The surface we are looking at belongs to L-threonylcarbamoyladenylate synthase from an Acholeplasmataceae bacterium. It is a patch of short helices and their connecting loops, where hydrophobic side chains lie among charged ones and stretches of exposed backbone. An 81-residue minibinder covers it with its first and second helices.

Here is the target: MEELSLKEFLNLGKKDLKGKVIVFPTDTIYGIGALIDDYDGIKKIFDLKQRPYDRPLANLCFSIEQVKQYVVKIPNSVKEILAVDWPGALTVIFQKKPELELPFNKETVSFRMPLSIVALKILKNFGPLATTSINIHGTKELNDLDSIKEAFGSQIDYIITDKEIFSSVPSTVIDATGEELKVLREGQIKIRA

And here is the starting binder: NKLSEEELKELEEHVKNYMNWKESWEKLKSGKPSKERAKELKEKIKFMEKLLEKHYGPHRKLIEKLVKKAEKIIRRRRRRQ

A model of the two together, with the target as the first chain:
């Protein structure tokens, strides 16, 4: 396990992240993540959390341009919503490109653009990260580095030491896989259908 | 030095989001906003200014050009309403 500043971490290459598990701050809490296409890294997160493999992780992204690489299409109605509500507490479920194999994803893939400068720098530099909360599945998440290191330190490869101000904002989830947009969970961001 | 085509699309995307939040703030100001809503929009605008500086600081002149383009589009929409 290495504790790195954001500046030090950004000096790594993408090859240095392969098979690695990264703890970093987001806009809401500390996240634990791996490169979106990294089977070994993502599997370590599932095993660490004791999470069922049929419950795929959401992905964080820097831009809609990153999302386009993984999804069949982004409807114009969704693009207009994203232009106002990303970055922010909005997760969108898309239809995954069927030719792409993403670890533990079947037909769908979800993305959120975090309201965090630290997270966005990581995502711009390395691409999207499959990311989740730092806890055993079904238990309360840990949100301080000392507790995270005590509980999971031997299973973490990198910890980003830069700090963020966290916000306890409930996230909105929308399903953009069908002909009509569906609001699956309404949080702080209100979707006008 | 120069942005790739994809990086330029990302910059345009972020400038558009920034200008949409600024437009929302201007509309909200004229309607006597709640303190909570005003605080939220001000924080989002400040965040986008920080994002543009941190990710695109060397391209400040391009950012200014894109902001002026977005302002022109916003003014045209207001006149047609």
């Amino acid at each position: 396990m290495e504790e790195l500043s954001l500046k030090e971490f950004l000096n790594l290459g993408k090859k240095d992240l392969k098979g690695k598990v990264i703890v970093f701050p987001t806009d809401t809490i500390y996240g634990i993540g791996a490169l979106i296409d990294d089977y070994d890294g993502i599997k370590k997160i599932f095993d660490l959390k004791q999470r069922p493999y049929d419950r795929p992780l959401a992905n964080l992204c820097f831009s809609i341009e990153q999302v386009k690489q993984y999804v069949v299409k982004i409807p114009n109605s969704v693009k207009e919503i994203l232009a106002v509500d990303w970055p922010g507490a909005l997760t969108v479920i898309f239809q995954k490109k069927p030719e792409l194999e993403l670890p533990f994803n079947k037909e769908t893939v979800s993305f959120r653009m975090p309201l965090s400068i630290v997270a966005l720098k990581i995502l711009k530099n390395f691409g999207p990260l499959a990311t989740t909360s730092i806890n055993i599945h079904g238990t309360k998440e840990l949100n301080d580095l000392d507790s995270i290191k005590e509980a999971f330190g031997s299973q973490i490869d990198y910890i980003i030491t830069d700090k963020e101000i966290f916000s306890s904002v409930p996230s909105t989830v929308i399903d953009a896989t069908g002909e009509e947009l569906k609001v699956l969970r309404e949080g702080q961001i209100k979707i006008r259908a | 030095n120069k942005l790739s085509e994809e990086e330029l699309k990302e910059l345009e995307e972020h400038v558009k989001n920034y200008m949409n939040w600024k437009e929302s703030w201007e509309k909200l100001k004229s309607g006597k906003p709640s303190k909570e809503r005003a605080k939220e929009l001000k924080e989002k605008i400040k965040f986008m200014e920080k994002l543009l500086e941190k990710h695109y600081g060397p391209h400040r002149k391009l950012i200014e050009k894109l902001v002026k383009k977005a302002e022109k589009i916003i003014r045209r929409r207001r006149r047609r309403q």

All the structures and effects I describe are computed, not measured, so real binding may differ. Each variant is made from the best design so far, which I call the reference, and compared with it. Mutations are always in the binder.

We begin with Leu51Ile, in the second helix, where the leucine only grazes the target's Ile117 and Leu120. The variant is predicted to bind far worse, and we keep leucine. The model no longer places the binder with confidence, so there are no new contacts to read. Isoleucine branches right beside the backbone, and that shape may sit poorly in this helix.

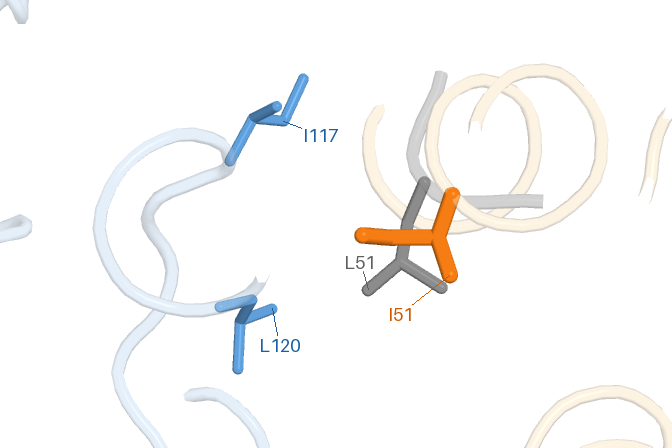
Leu51Ile near the target's Ile117 and Leu120, with the old side chain in gray, the new one in orange and target residues in blue. Each close-up shows one of several predicted models, with close polar atoms joined by dashes; the text counts only contacts that most of the models share.

Glu40Asp shortens a side chain on the same helix that has no lasting contact with the target. Placed in the reference, it shifts predicted binding unfavorably, and glutamate stays. The aspartate makes no lasting contact either, so the interface offers no explanation, though aspartate is generally the poorer helix former.

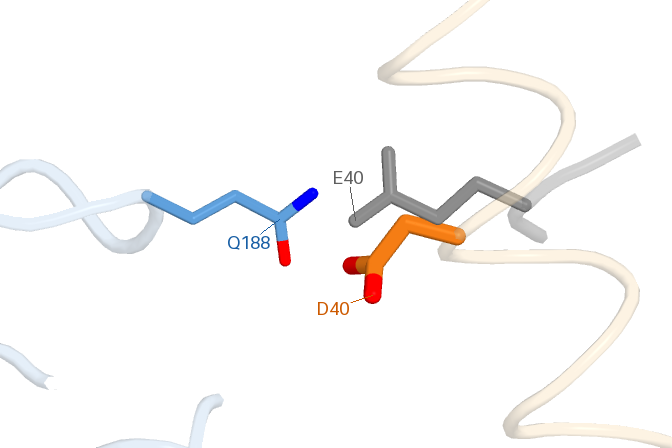
Glu40Asp, with the target's Gln188.

Now take His55Phe. This histidine, also in the second helix, rests against the target's Phe62, Leu120, Lys121 and Lys124. For predicted binding, the mutation is highly beneficial, and the variant becomes our reference. Phenylalanine keeps those partners and adds Ile117, while the binder's Lys54 gains a backbone hydrogen bond with the target's Lys121 and its Asn20 meets the target's Val84. A nonpolar ring probably suits this site, which is lined by hydrophobic residues and the greasy stems of lysines.

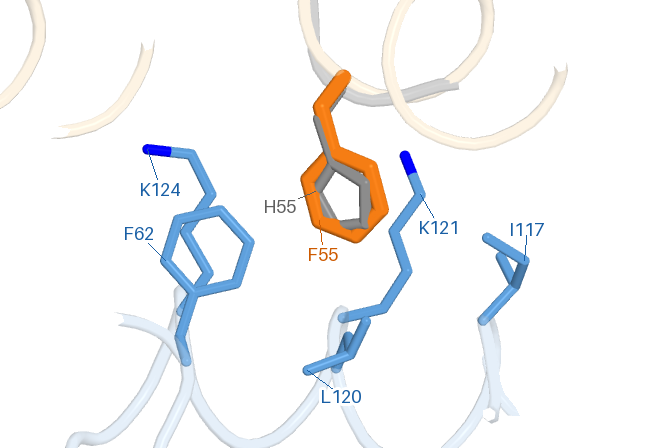
His55Phe among the target's Phe62, Ile117, Leu120, Lys121 and Lys124.

Over on the first helix, Glu13Lys reverses a charge. The glutamate lies against the target's Ser63 and Ile64 and hydrogen bonds to the Ile64 backbone. With lysine, the binder is expected to hold the target much less firmly, so we leave the mutation behind. Lysine still touches Ile64 and forms a salt bridge with the target's Glu65, but it loses the hydrogen bond and approaches the like-charged Lys68. The glutamate probably accepts a bond from a backbone NH at the start of a target helix, which lysine cannot do.

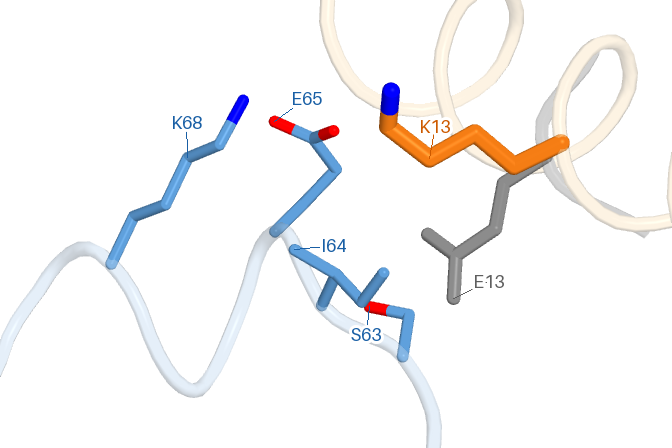
Glu13Lys beside the target's Ser63, Ile64, Glu65 and Lys68.

Glu13Ile puts a hydrophobic side chain in place of that same backbone-bonded glutamate. Predicted binding falls far below the reference, and Glu13 remains. Isoleucine leans on the target's Ile64 and Glu65 but makes no hydrogen bond. As with lysine, the binder's Asn20 also loses its contacts. Since an uncharged replacement suffers too, the missing acceptor is a likelier common cause than repulsion.

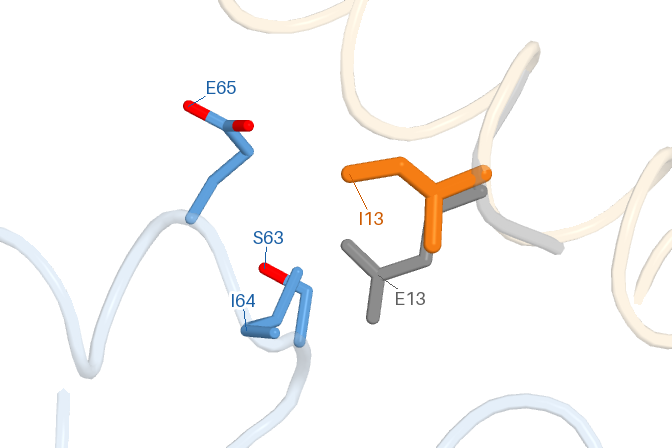
Glu13Ile with the target's Ser63, Ile64 and Glu65.

One helical turn along, we come to Asn17Asp. The asparagine touches the target's Ala83 and hydrogen bonds to the backbone of Trp86. This variant probably binds worse, according to the model, and we keep asparagine. Aspartate loses that bond and only brushes Ala83, while contacts elsewhere rearrange. A target helix ends here, presenting carbonyl oxygens, which should welcome an amide donor more than a negative charge.

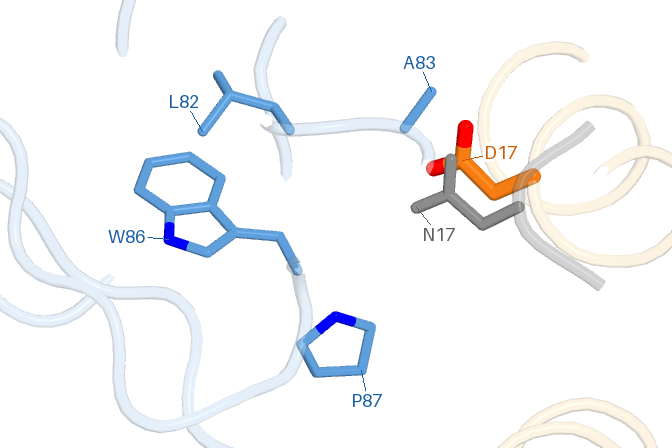
Asn17Asp near the target's Leu82, Ala83, Trp86 and Pro87.

Phe55Trp enlarges the ring that sits among the target's Phe62, Ile117, Leu120, Lys121 and Lys124. It moves predicted binding sharply in the unfavorable direction, so Phe55 stays. Tryptophan keeps those contacts except Lys124. The binder's Glu10 also loses its salt bridge to that lysine, and its His14 leaves the target's Met113. The larger ring seems to overfill the site and disturb its neighbors.

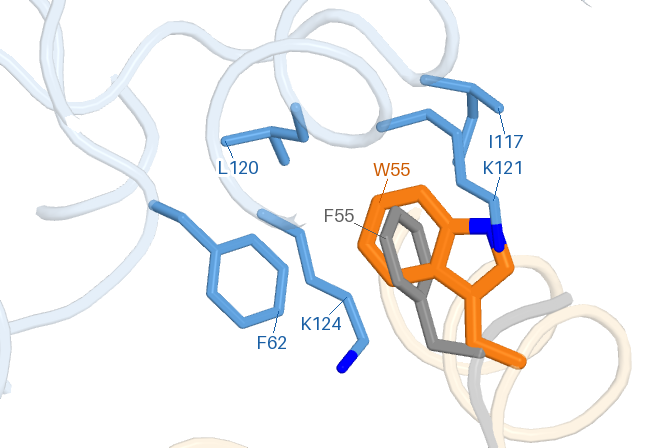
Phe55Trp among the target's Phe62, Ile117, Leu120, Lys121 and Lys124.

Consider Glu10Lys, in the first helix. This glutamate lies against the target's Phe62, Ser63 and Glu65, hydrogen bonds to Ser63 and pairs with Lys124. As far as predicted binding goes, the mutation is strongly detrimental, and we drop it. Lysine retains the packing but neither polar interaction. That suggests the value lies in the carboxylate, which can serve both the serine hydroxyl and the target's positive charge.

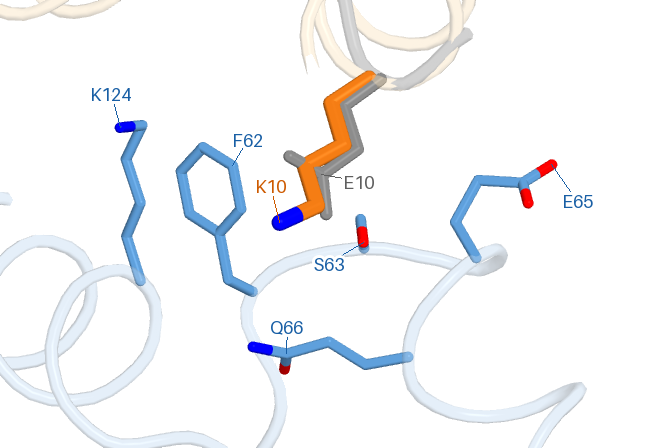
Glu10Lys with the target's Phe62, Ser63, Glu65, Gln66 and Lys124.

Asn20Ala trims a first-helix residue that hydrogen bonds to the backbone of the target's Ala83 and touches Val84. With alanine, the modelled binder holds on about as firmly, and the reference stands. Alanine scarcely reaches either residue, so the asparagine's bond apparently adds little. Its loss in earlier variants is therefore unlikely to explain their results.

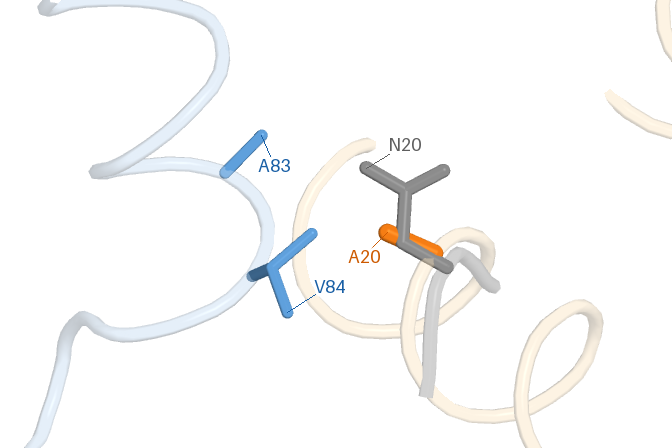
Asn20Ala beside the target's Ala83 and Val84.

With Lys9Arg we exchange one positive side chain for another on the first helix, where the lysine rests on the target's Glu65. Predicted binding is essentially flat, and lysine stays. Arginine keeps the contact and adds a salt bridge to Glu65. An ion pair at the rim may gain little because water competes for both charges.

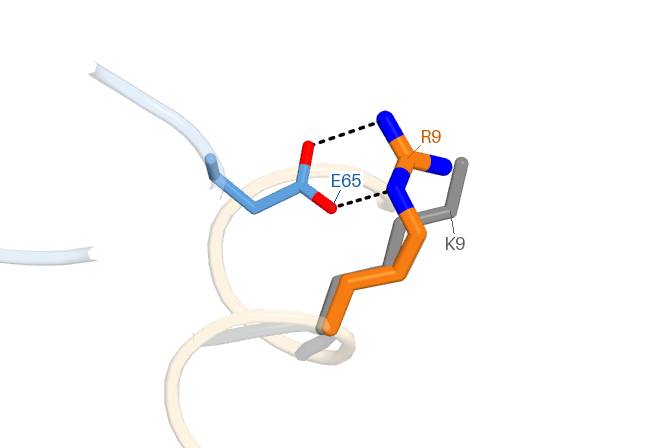
Lys9Arg next to the target's Glu65.

Leu51Met returns to the leucine that, in the present reference, lightly touches the target's Met113, Ile117 and Leu120. This variant is expected to bind about equally well, and we do not adopt it. Methionine settles against the target's Phe62, Ile117 and Leu120, yet the fuller contact brings no clear gain. Neither leucine nor methionine branches beside the backbone, which fits the idea that isoleucine's trouble, seen in the starting design, is its shape.

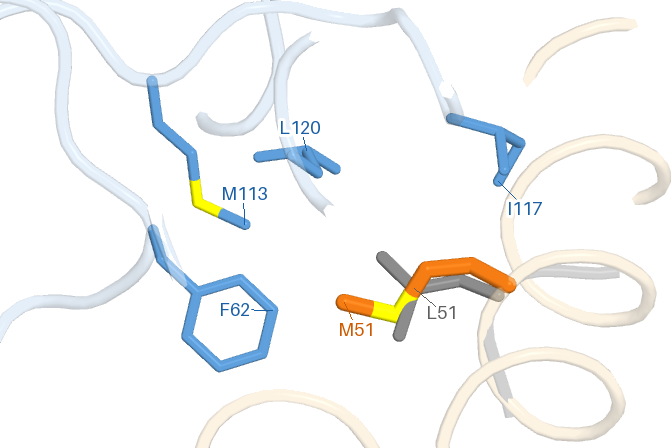
Leu51Met with the target's Phe62, Met113, Ile117 and Leu120.

Next door, Lys50Ile replaces a lysine that lies against the target's Ile117. The mutation leaves predicted binding about where it was, so the reference is unchanged. Isoleucine touches the same residue, and the binder's distant Glu6 picks up a hydrogen bond to the target's Gln69. The lysine's carbon stem probably already supplies the nonpolar contact available here.

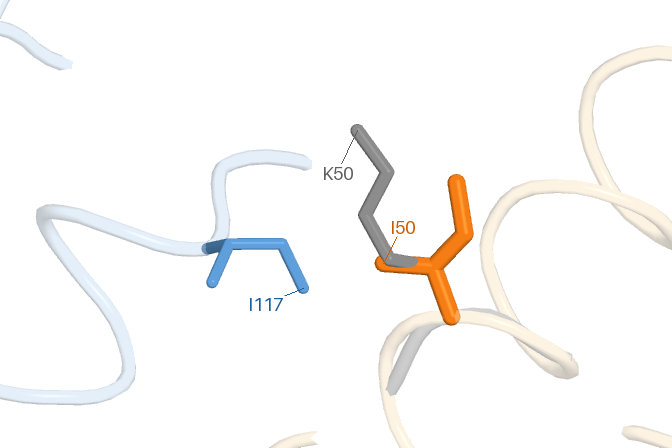
Lys50Ile against the target's Ile117.

Trp21Lys swaps a large aromatic on the first helix for a flexible, charged chain. The tryptophan rests on the target's Val84 and Pro87 and hydrogen bonds to the Val84 backbone. In the prediction this mutation is beneficial, and it joins Phe55 in a new reference. Lysine lies along the target's Ala83 and Val84 and bonds to the backbones of Ala83 and Trp86. The binder's Asn17 and Asn20 give up their bonds to those same residues, while its Glu13 gains one to the Glu65 backbone. The lysine plausibly caps the target's helix end, whose carbonyls suit a positive donor.

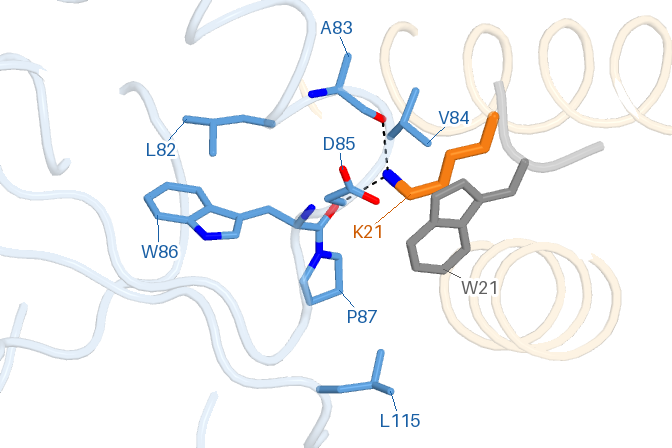
Trp21Lys beside the target's Leu82, Ala83, Val84, Asp85, Trp86, Pro87 and Leu115.

A turn further on, Ser24Glu lengthens a residue that only just reaches the target's Val84. With glutamate, the binder is expected to hold the target about as firmly, and we keep serine. The longer chain does lie against Val84, but this peripheral contact seems to count for little.

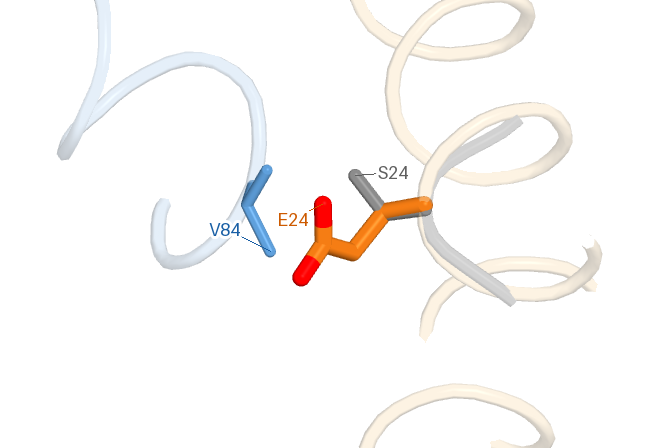
Ser24Glu near the target's Val84.

Glu43Gly removes a second-helix side chain that has no persistent target contact. Predicted binding stays roughly level, and glutamate is retained. Glycine makes no contact either. The binder's Asn17 and Lys21 adjust their contacts, and its Arg37 loses a salt bridge to the target's Asp85, apparently at little net cost.

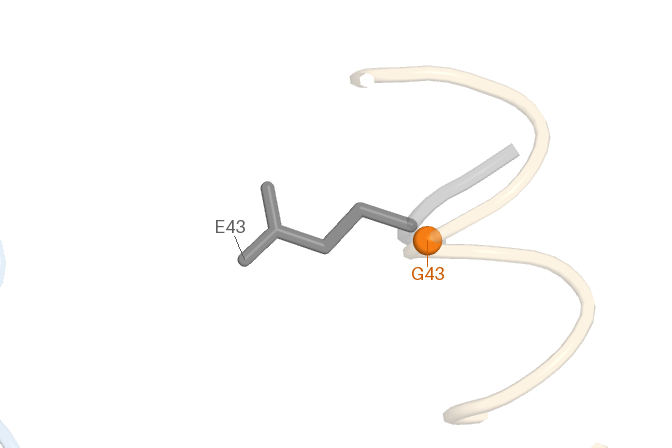
Glu43Gly, with no target residue close enough to be drawn.

Met19Glu puts a charge on the first helix, where the methionine makes no regular contact with the target. The variant probably binds about the same, by the model's estimate, and is set aside. Glutamate also stays clear of the target, which likely explains the indifference.

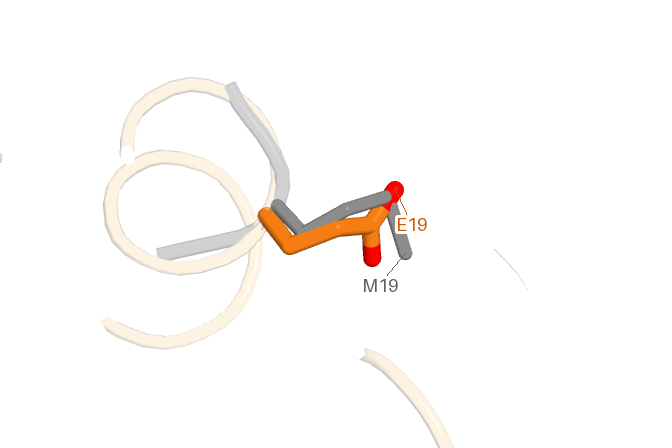
Met19Glu, with no target residue near enough to show.

Glu40Arg revisits a glutamate that, in this reference, sits close to the target's like-charged Asp85. The charge reversal leaves predicted binding largely unmoved, so Glu40 stays. Arginine reaches the target's Gln188 instead of pairing with Asp85, and the binder's Arg37 loses its own bridge to that aspartate. Gains and losses may cancel. Both tolerated residues are good helix formers, consistent with our guess about aspartate at this position.

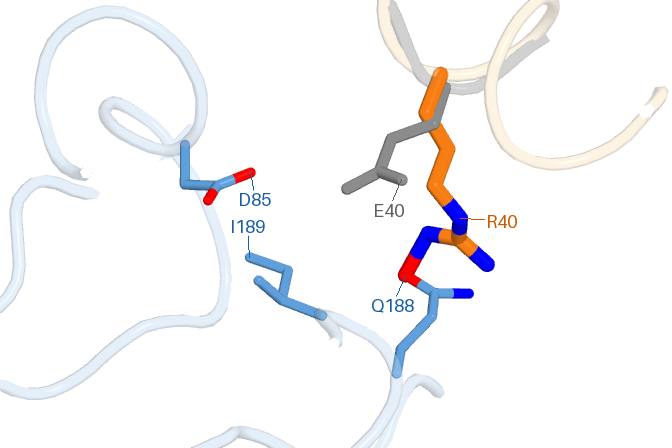
Glu40Arg with the target's Asp85, Gln188 and Ile189.

Ser34Asp changes the loop between the binder's first and second helices, where the serine has no stable target contact. For predicted binding the mutation is neutral, and we keep serine. Aspartate finds no partner on the target either, and small shifts around the binder's Asn17 and Lys21 seem not to matter.

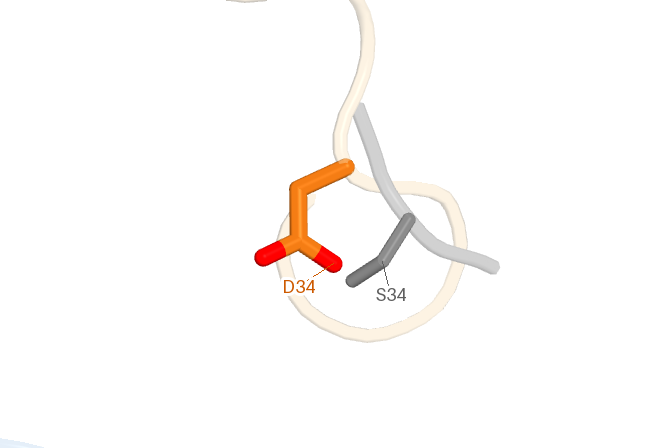
Ser34Asp, with no target residue within drawing distance.

That leaves Trp21Lys/His55Phe as the best design overall. It is predicted to bind far better than the starting binder, and its interface is modelled with confidence.

Here is its sequence: NKLSEEELKELEEHVKNYMNKKESWEKLKSGKPSKERAKELKEKIKFMEKLLEKFYGPHRKLIEKLVKKAEKIIRRRRRRQ

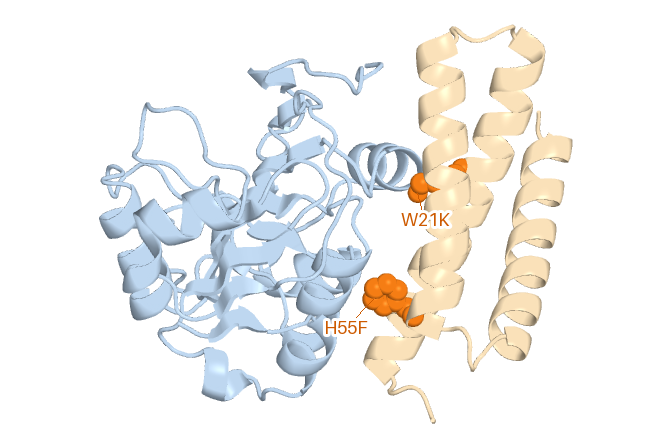
The whole final complex, with the target in pale blue, the binder in pale orange and the side chains that differ from the start as orange spheres.

So what does this target want? On the hydrophobic patch around its Phe62, Ile117 and Leu120, the predictions favor phenylalanine at binder position 55, ahead of the more polar histidine and the bulkier tryptophan. Beside it, position 51 takes leucine or methionine, and isoleucine is best avoided. The binder's Phe47, Met48 and His14 also contact the target, but no variant tests them.

At the start of the target helix around Ser63 and Ile64, the predictions favor glutamates at binder positions 10 and 13, one engaging the target's Ser63 and Lys124, the other its backbone. They disfavor lysine at either position and isoleucine at 13. Around the target's Ala83 to Trp86, the preference turns to donors, with lysine over tryptophan at binder position 21 and asparagine over aspartate at 17.

Extra contacts at binder positions 9, 24 and 40 bring no clear predicted gain, and aspartate at 40 is disfavored. What the predictions favor is a ring of the proper size on the hydrophobic patch, with negative acceptors where one target helix begins and a positive donor where another ends.